# Mutating a minibinder against an Acinetobacter DUF2845 protein

The target was a DUF2845 domain-containing protein from Acinetobacter, possibly just one domain of it.

Target sequence: MKKLFLVCLLCVSTFAAATEVRSIRTSNDFVEIGSSKDSVYQKLGKPNSVNHYVLKDRAGWSHAATDLSYKVDNENYIVTIVNGSVYKIEWVR

The binder was a helical miniprotein of 83 residues.

Starting sequence: SRIERKMERIKKLVKGMPEMFQDMMEVMEESFEKVKNSEKAQKIEKPIDKFLEKLENNPKPSKKMNDAGMRLLQAIFSIADSQ

Modelled complex:
Amino acid sequence: MKKLFLVCLLCVSTFAAATEVRSIRTSNDFVEIGSSKDSVYQKLGKPNSVNHYVLKDRAGWSHAATDLSYKVDNENYIVTIVNGSVYKIEWVR
Amino acid sequence: SRIERKMERIKKLVKGMPEMFQDMMEVMEESFEKVKNSEKAQKIEKPIDKFLEKLENNPKPSKKMNDAGMRLLQAIFSIADSQ
Repeated sequence: MKKLFLVCLLCVSTFAAATEVRSIRTSNDFVEIGSSKDSVYQKLGKPNSVNHYVLKDRAGWSHAATDLSYKVDNENYIVTIVNGSVYKIEWVR
Repeated sequence: SRIERKMERIKKLVKGMPEMFQDMMEVMEESFEKVKNSEKAQKIEKPIDKFLEKLENNPKPSKKMNDAGMRLLQAIFSIADSQ
């Protein structure tokens, strides 16, 4: 029983899905791929969390990446900033 | 401090580099300010010296220079995460 419950917890963790989206809609505007970092903070405010890491591109160059976590209208999003602008937006179920 | 002087030297040398290095330096400076007074800050001196060596000895950006900068960043992130 305990081992089956633990396996179920791990399976739920590995099946947590993030869906790439093009934008996050706000009441007056939206944040989209290519938006500047400053625009994200202006439109969405302070993120719930910030995570820095290194991201490798297809050409093999490494870039500093920053994941900004937001909750907008009870939906969870991760906005990834690379080179000062939005590289990717993910909707997290 | 010696580490702070070396970081300022890096900043000066990077000014002549492409925008991707400017973006790297922005994150690096922000992250360094959070850890520069940490008792673990001496752990980044070796990565600093390696990045300085690449910058001082190479007139052009390279993947090895990029790698050295990123290893310094990862060392800084490691200290920040441990606090």

The site lay mainly on target strands, spanning His52 to Val54 and Trp61 to Ala64, and also included the loop residues Ala59 and Asn83 and the helical Lys37. The binder met it with helices 2 and 4.

All structures and binding effects here were computed predictions, not measurements. A script chose the mutations, making each mutant from the best design so far, called the incumbent.

## 1. Histidine for Lys63, tyrosine for Asn66

With histidine in place of Lys63 and tyrosine in place of Asn66, predicted binding went down sharply. Both original helix 4 residues had rested against target Trp61, and each had hydrogen-bonded to the target backbone, Lys63 at Ala59 and Asn66 at Ser62. The mutant could not be placed reliably on the target, and the damage could not be divided between the mutations.

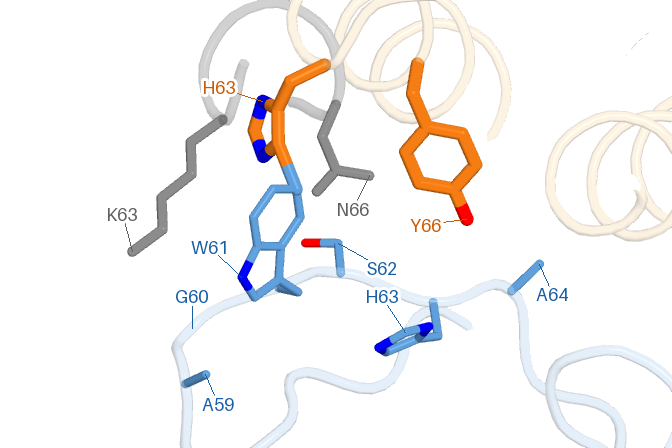
Binder Lys63 to histidine and Asn66 to tyrosine near target Ala59, Trp61 and Ser62, with old side chains gray, new ones orange and target residues blue. Throughout, dashed lines are the polar contacts of just the one model drawn; the discussion ignores those that don't recur across predictions.

## 2. Alanine for Lys63

Given alanine in place of Lys63, the model expected diminished binding. Lysine offers a long hydrocarbon stem to an aromatic ring and ends in a hydrogen-bond donor. Alanine has neither, so it probably gave up the contacts with target Trp61 and Ala59, although the modelled complex was too uncertain to show this.

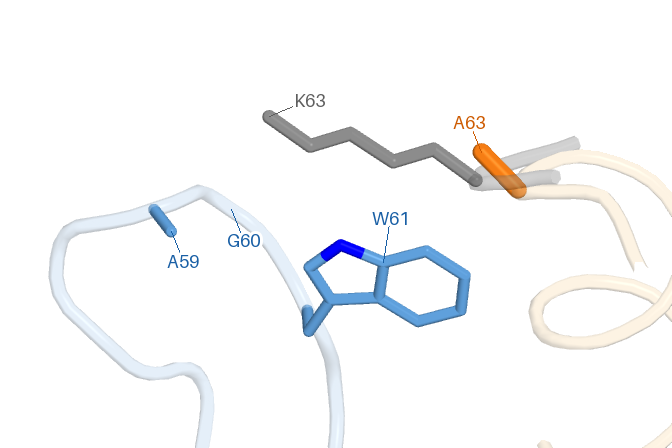
Binder Lys63 to alanine, with target Ala59, Gly60 and Trp61.

## 3. Asparagine for Met70, phenylalanine for Gln74

The binder received asparagine in place of Met70 and phenylalanine in place of Gln74, and a predicted impairment followed. In helix 4, Met70 had covered target Val54, Ser62 and His63, while Gln74 also touched Val54. Short, polar asparagine plausibly made a poor cover, but no dependable complex emerged, and the bulky phenylalanine could also have been responsible.

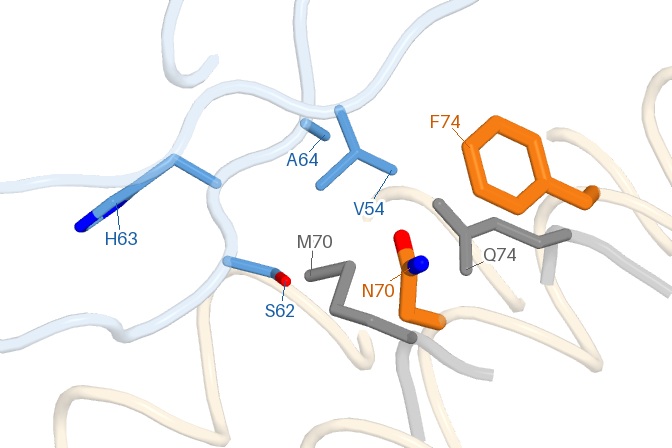
Binder Met70 to asparagine and Gln74 to phenylalanine, with target Val54, Ser62 and His63.

## 4. Tyrosines for Gln74 and Phe77

Tyrosine in place of both Gln74 and Phe77 was a predicted regression from the incumbent. Binder Phe77 had leaned on target His52 and Tyr53, next to the Val54 that Gln74 met. Both mutations added bulk along this strand, so crowding was possible, but the mutant's position was too doubtful to confirm it.

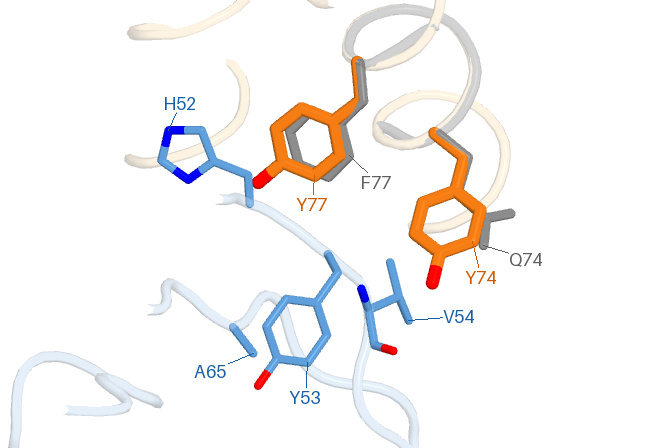
Tyrosines replacing binder Gln74 and Phe77, overlaid on the earlier design's pose, with target His52, Tyr53 and Val54.

## 5. Methionine for Val27, aspartate for Asn66

Introducing methionine in place of Val27 and aspartate in place of Asn66 greatly lowered computed binding. Val27, in helix 2, had sat against target Ala64, where methionine would need more room. Aspartate resembles asparagine in shape but is charged and lacks its donor group, which may have cost the bond to the backbone of target Ser62. Neither idea could be checked against a trustworthy structure.

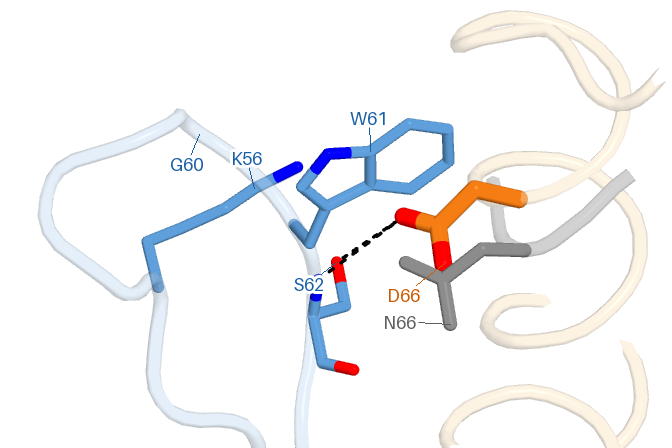
Binder Asn66 to aspartate, with target Lys56, Trp61 and Ser62.

## 6. Lysine for Ser62

Relative to the incumbent, lysine in place of the binder's own Ser62 reduced predicted binding. This loop serine had only grazed target Trp61, and the lysine found no lasting partner on the target. The contacts did not explain the loss.

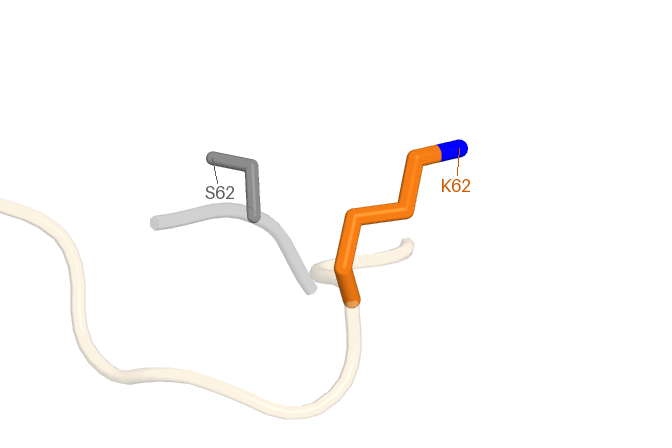
Binder Ser62 to lysine, with the old binder overlaid on the new pose and no target residue near enough to draw.

## 7. Tyrosine for Met20

With tyrosine in place of Met20, modelled binding went down. The helix 2 methionine had nestled against target Trp61 and His63, whereas tyrosine merely brushed Trp61 and Asn83. Binder Lys63 also lost its hydrogen bond to target Ala59. A rigid ring apparently could not follow a surface that the flexible methionine had fitted.

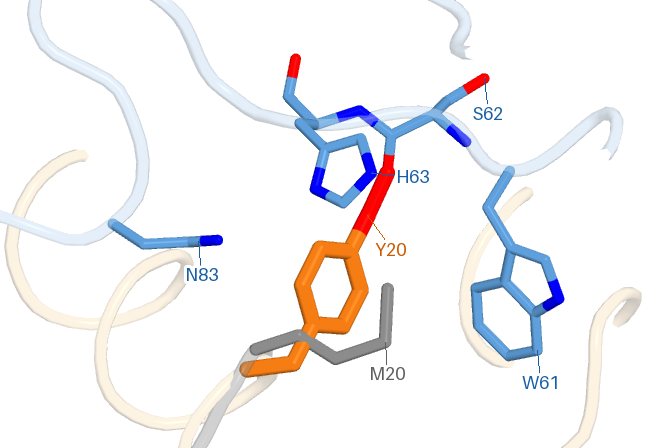
Binder Met20 to tyrosine, with target Trp61, His63 and Asn83.

## 8. Glutamine for Asn66

Given glutamine in place of Asn66, the model expected greatly diminished binding. Glutamine keeps the amide and adds just one methylene, yet no convincing bound arrangement was found. This single mutation suggested that length mattered: asparagine could lie against target Trp61 while holding its amide at a suitable distance from the backbone of target Ser62.

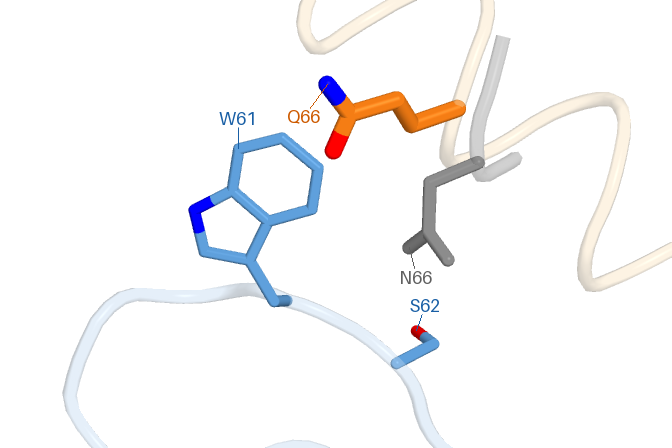
Binder Asn66 to glutamine, overlaid on the earlier design's pose, with target Trp61 and Ser62.

## 9. Lysine for Glu19, valine for Ile44

The binder took lysine in place of Glu19 and valine in place of Ile44, and a predicted enhancement followed. Glu19, in helix 2, had made no persistent target contact, but lysine reached the backbone of target Asn83 with a hydrogen bond. Position 44, in helix 3, stayed out of the interface. The new bond was a plausible explanation, though neither mutation was tested alone. Both were carried into the new incumbent.

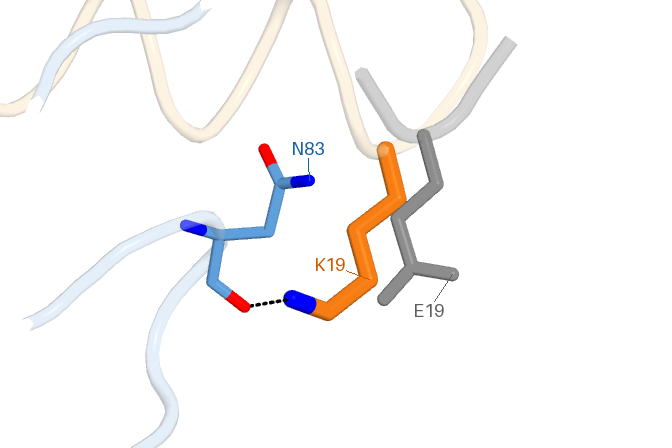
Binder Glu19 to lysine, with target Asn83.

## 10. Alanine for Pro61, leucine for Phe77

Alanine in place of Pro61 with leucine in place of Phe77 was a large predicted improvement on the incumbent. Leucine kept the contacts with target His52 and Tyr53, and binder Leu73 now reached target Val54. The smaller side chain may have let helix 4 settle closer. Binder position 61 made no regular target contact in either form, but removing a proline could have relaxed its loop, so the credit could not be assigned. Both mutations were kept.

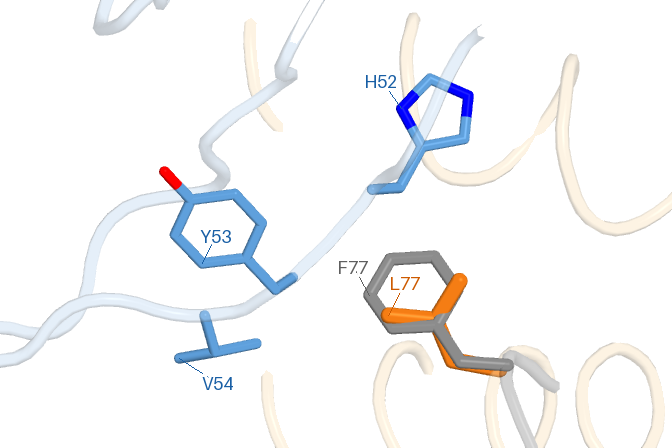
Binder Phe77 to leucine, with target His52, Tyr53 and Val54.

## 11. Serine for Asp23, isoleucine for Val27

Introducing serine in place of Asp23 and isoleucine in place of Val27 left predicted binding about the same. In helix 2, aspartate had pressed on target Asn83, while serine only skimmed Asn83 and Gly84. Isoleucine touched target His52 and Ala64, as the incumbent's valine did. Binder Met70 gained contact with Ala64, but binder Glu30 lost its salt bridge to target Lys37. These shifts may have cancelled, and the incumbent stayed.

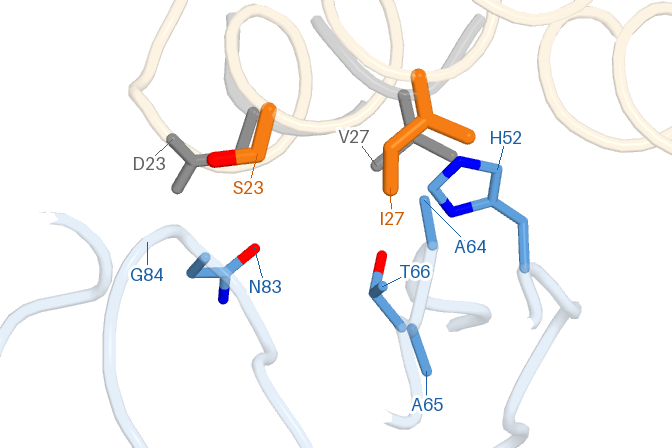
Binder Asp23 to serine and Val27 to isoleucine, with target His52, Ala64, Asn83 and Gly84.

## 12. Leucine for Met70

What leucine in place of Met70 did to computed binding was reduce it. Leucine still met target Val54, Ser62 and His63, and both it and binder Met24 gained contact with target Ala64. However, binder Met20 left target His63, Lys63 lost its bond to target Ala59, and Asn66 no longer rested on target Ser62. The branched side chain seemed to fit locally at its neighbours' expense.

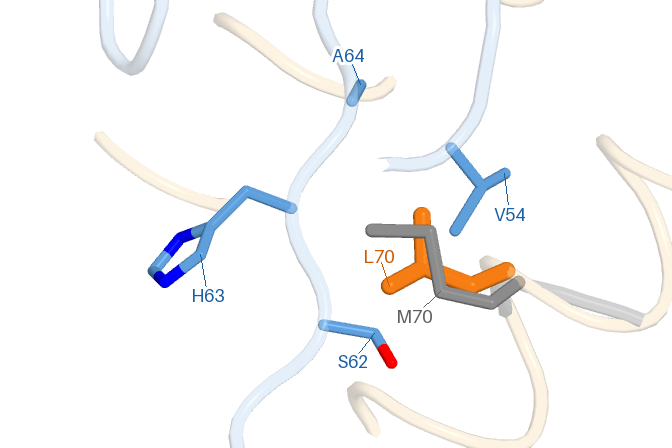
Binder Met70 to leucine, with target Val54, Ser62, His63 and Ala64.

## 13. Isoleucine for Leu73

With isoleucine in place of Leu73, predicted binding fell. The contact with target Val54 survived, while binder Glu30 and Met70 gained packing against target His52 and Ala64, respectively. Yet binder Met20, Lys63 and Asn66 suffered the same losses as in the previous mutant. Moving the branch nearer the backbone may have nudged helix 4 away from the Trp61 end of the site.

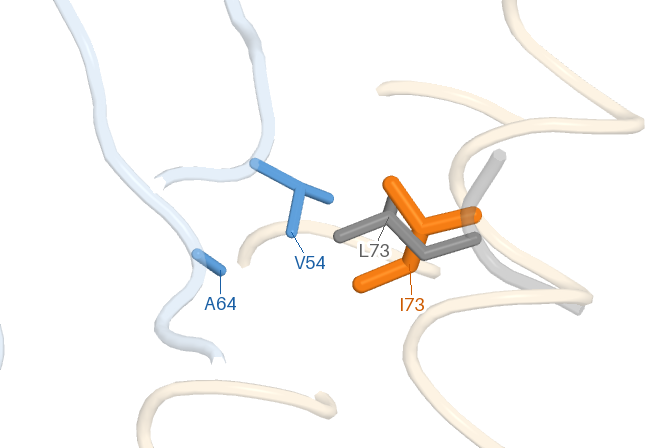
Binder Leu73 to isoleucine, with target Val54 and Ala64.

## 14. Serine for Asp23

Given serine in place of Asp23 alone, the model expected improved binding, and this mutant became the incumbent. Serine lay against target Asn83 just as aspartate had, so the contacts offered no explanation, though a small neutral group may be easier to bury than a charged one. Comparison with mutant 11 suggested that isoleucine at binder position 27 had offset the benefit there.

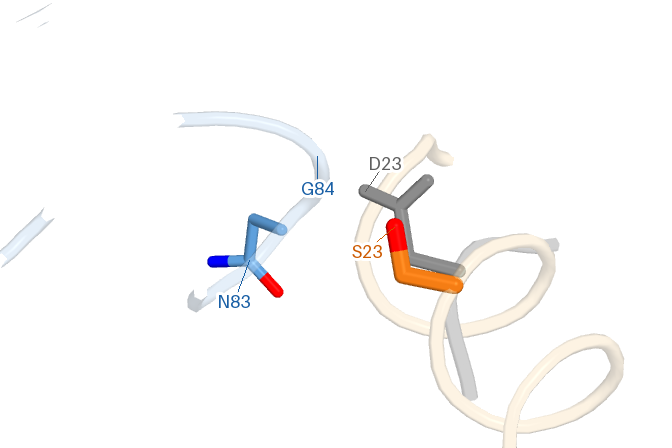
Binder Asp23 to serine, with target Asn83 and Gly84.

## 15. Serine for Glu53, tyrosine for Asn66

The binder was given serine in place of Glu53 and tyrosine in place of Asn66, and a severe predicted impairment followed. Binder position 53, in helix 3, engaged the target in neither form. Tyrosine kept the contact with target Trp61 and the backbone bond to target Ser62, but stopped packing against that serine, and binder Lys63 lost its bond to target Ala59. The ring was probably too large, although an effect of the serine mutation could not be excluded.

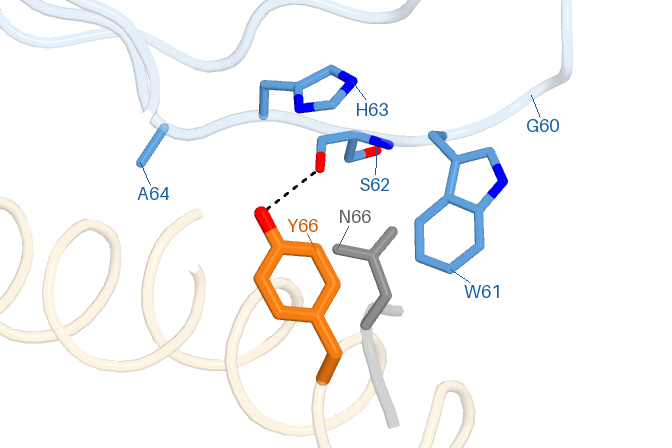
Binder Asn66 to tyrosine, with target Trp61, Ser62 and His63.

## 16. Alanine for Ser82

Alanine in place of Ser82 brought essentially no predicted change from the incumbent. Neither residue, near the end of helix 4, held a consistent contact with the target, which fitted the neutral result. The mutation was not kept.

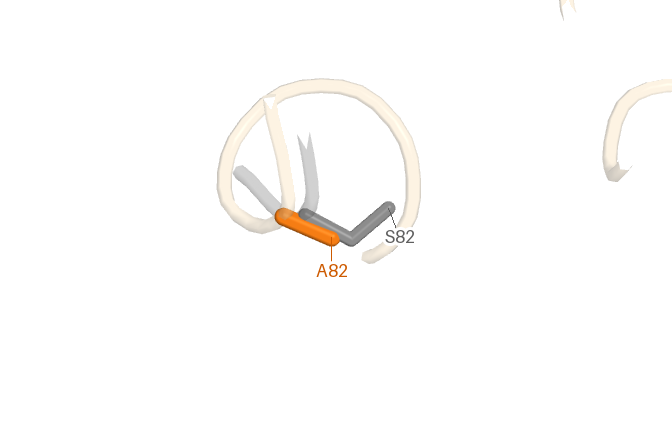
Binder Ser82 to alanine, with no target residue near enough to draw.

## 17. Isoleucine for Val27, threonine for Leu72

Introducing isoleucine in place of Val27 and threonine in place of Leu72 lowered expected binding. Isoleucine retained the contacts with target His52 and Ala64, and binder position 72 stayed off the interface. Binder Lys63 nevertheless lost its bond to target Ala59, and Asn66 its packing against target Ser62. Either the added bulk at position 27 or a helix 4 weakened by threonine could have shifted the fit.

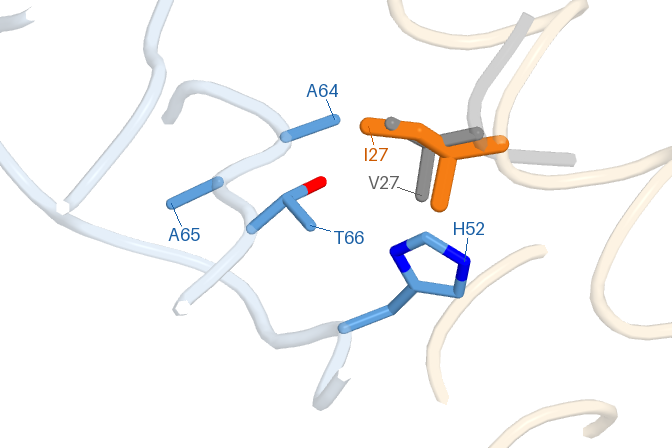
Binder Val27 to isoleucine, with target His52, Ala64 and Thr66.

## What the predictions favored

The best design was mutant 14, predicted to bind far better than the start. It carried lysine in place of Glu19, serine in place of Asp23, valine in place of Ile44, alanine in place of Pro61 and leucine in place of Phe77.

Final sequence: SRIERKMERIKKLVKGMPKMFQSMMEVMEESFEKVKNSEKAQKVEKPIDKFLEKLENNPKASKKMNDAGMRLLQAILSIADSQ

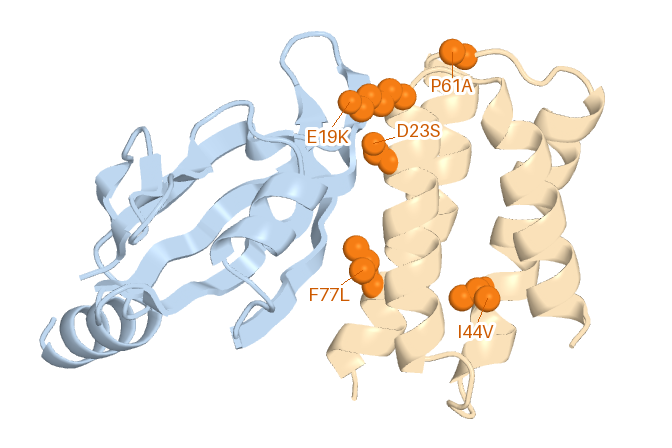
The whole final complex, with the target pale blue, the binder pale orange and side chains that differ from the start as orange spheres.

In this confidently modelled interface, binder helix 4 carried much of the contact. Beside target Trp61, the predictions favored a long donor, Lys63, and a short amide, Asn66, both bonded to the target backbone. Around target Val54 they favored flexible Met70 and Leu73, accompanied by Gln74. Leucine at binder position 77 suited target His52 and Tyr53, though its gain came together with alanine at binder position 61.

On helix 2, the predictions favored pliable Met20 against target Trp61, small neutral Ser23 against target Asn83 and compact Val27 against target His52 and Ala64, while Glu30 paired with target Lys37. Binder Lys19 was less certain, since its hydrogen bond was not among the final contacts.

The predictions argued against replacing binder Asn66, since every mutant that did so fared far worse. They also disfavored trimming Lys63, putting tyrosine at position 20, and even conservative swaps at Met70 and Leu73. New contacts elsewhere did not appear to repay a loosened hold on the target stretch from Ala59 to His63.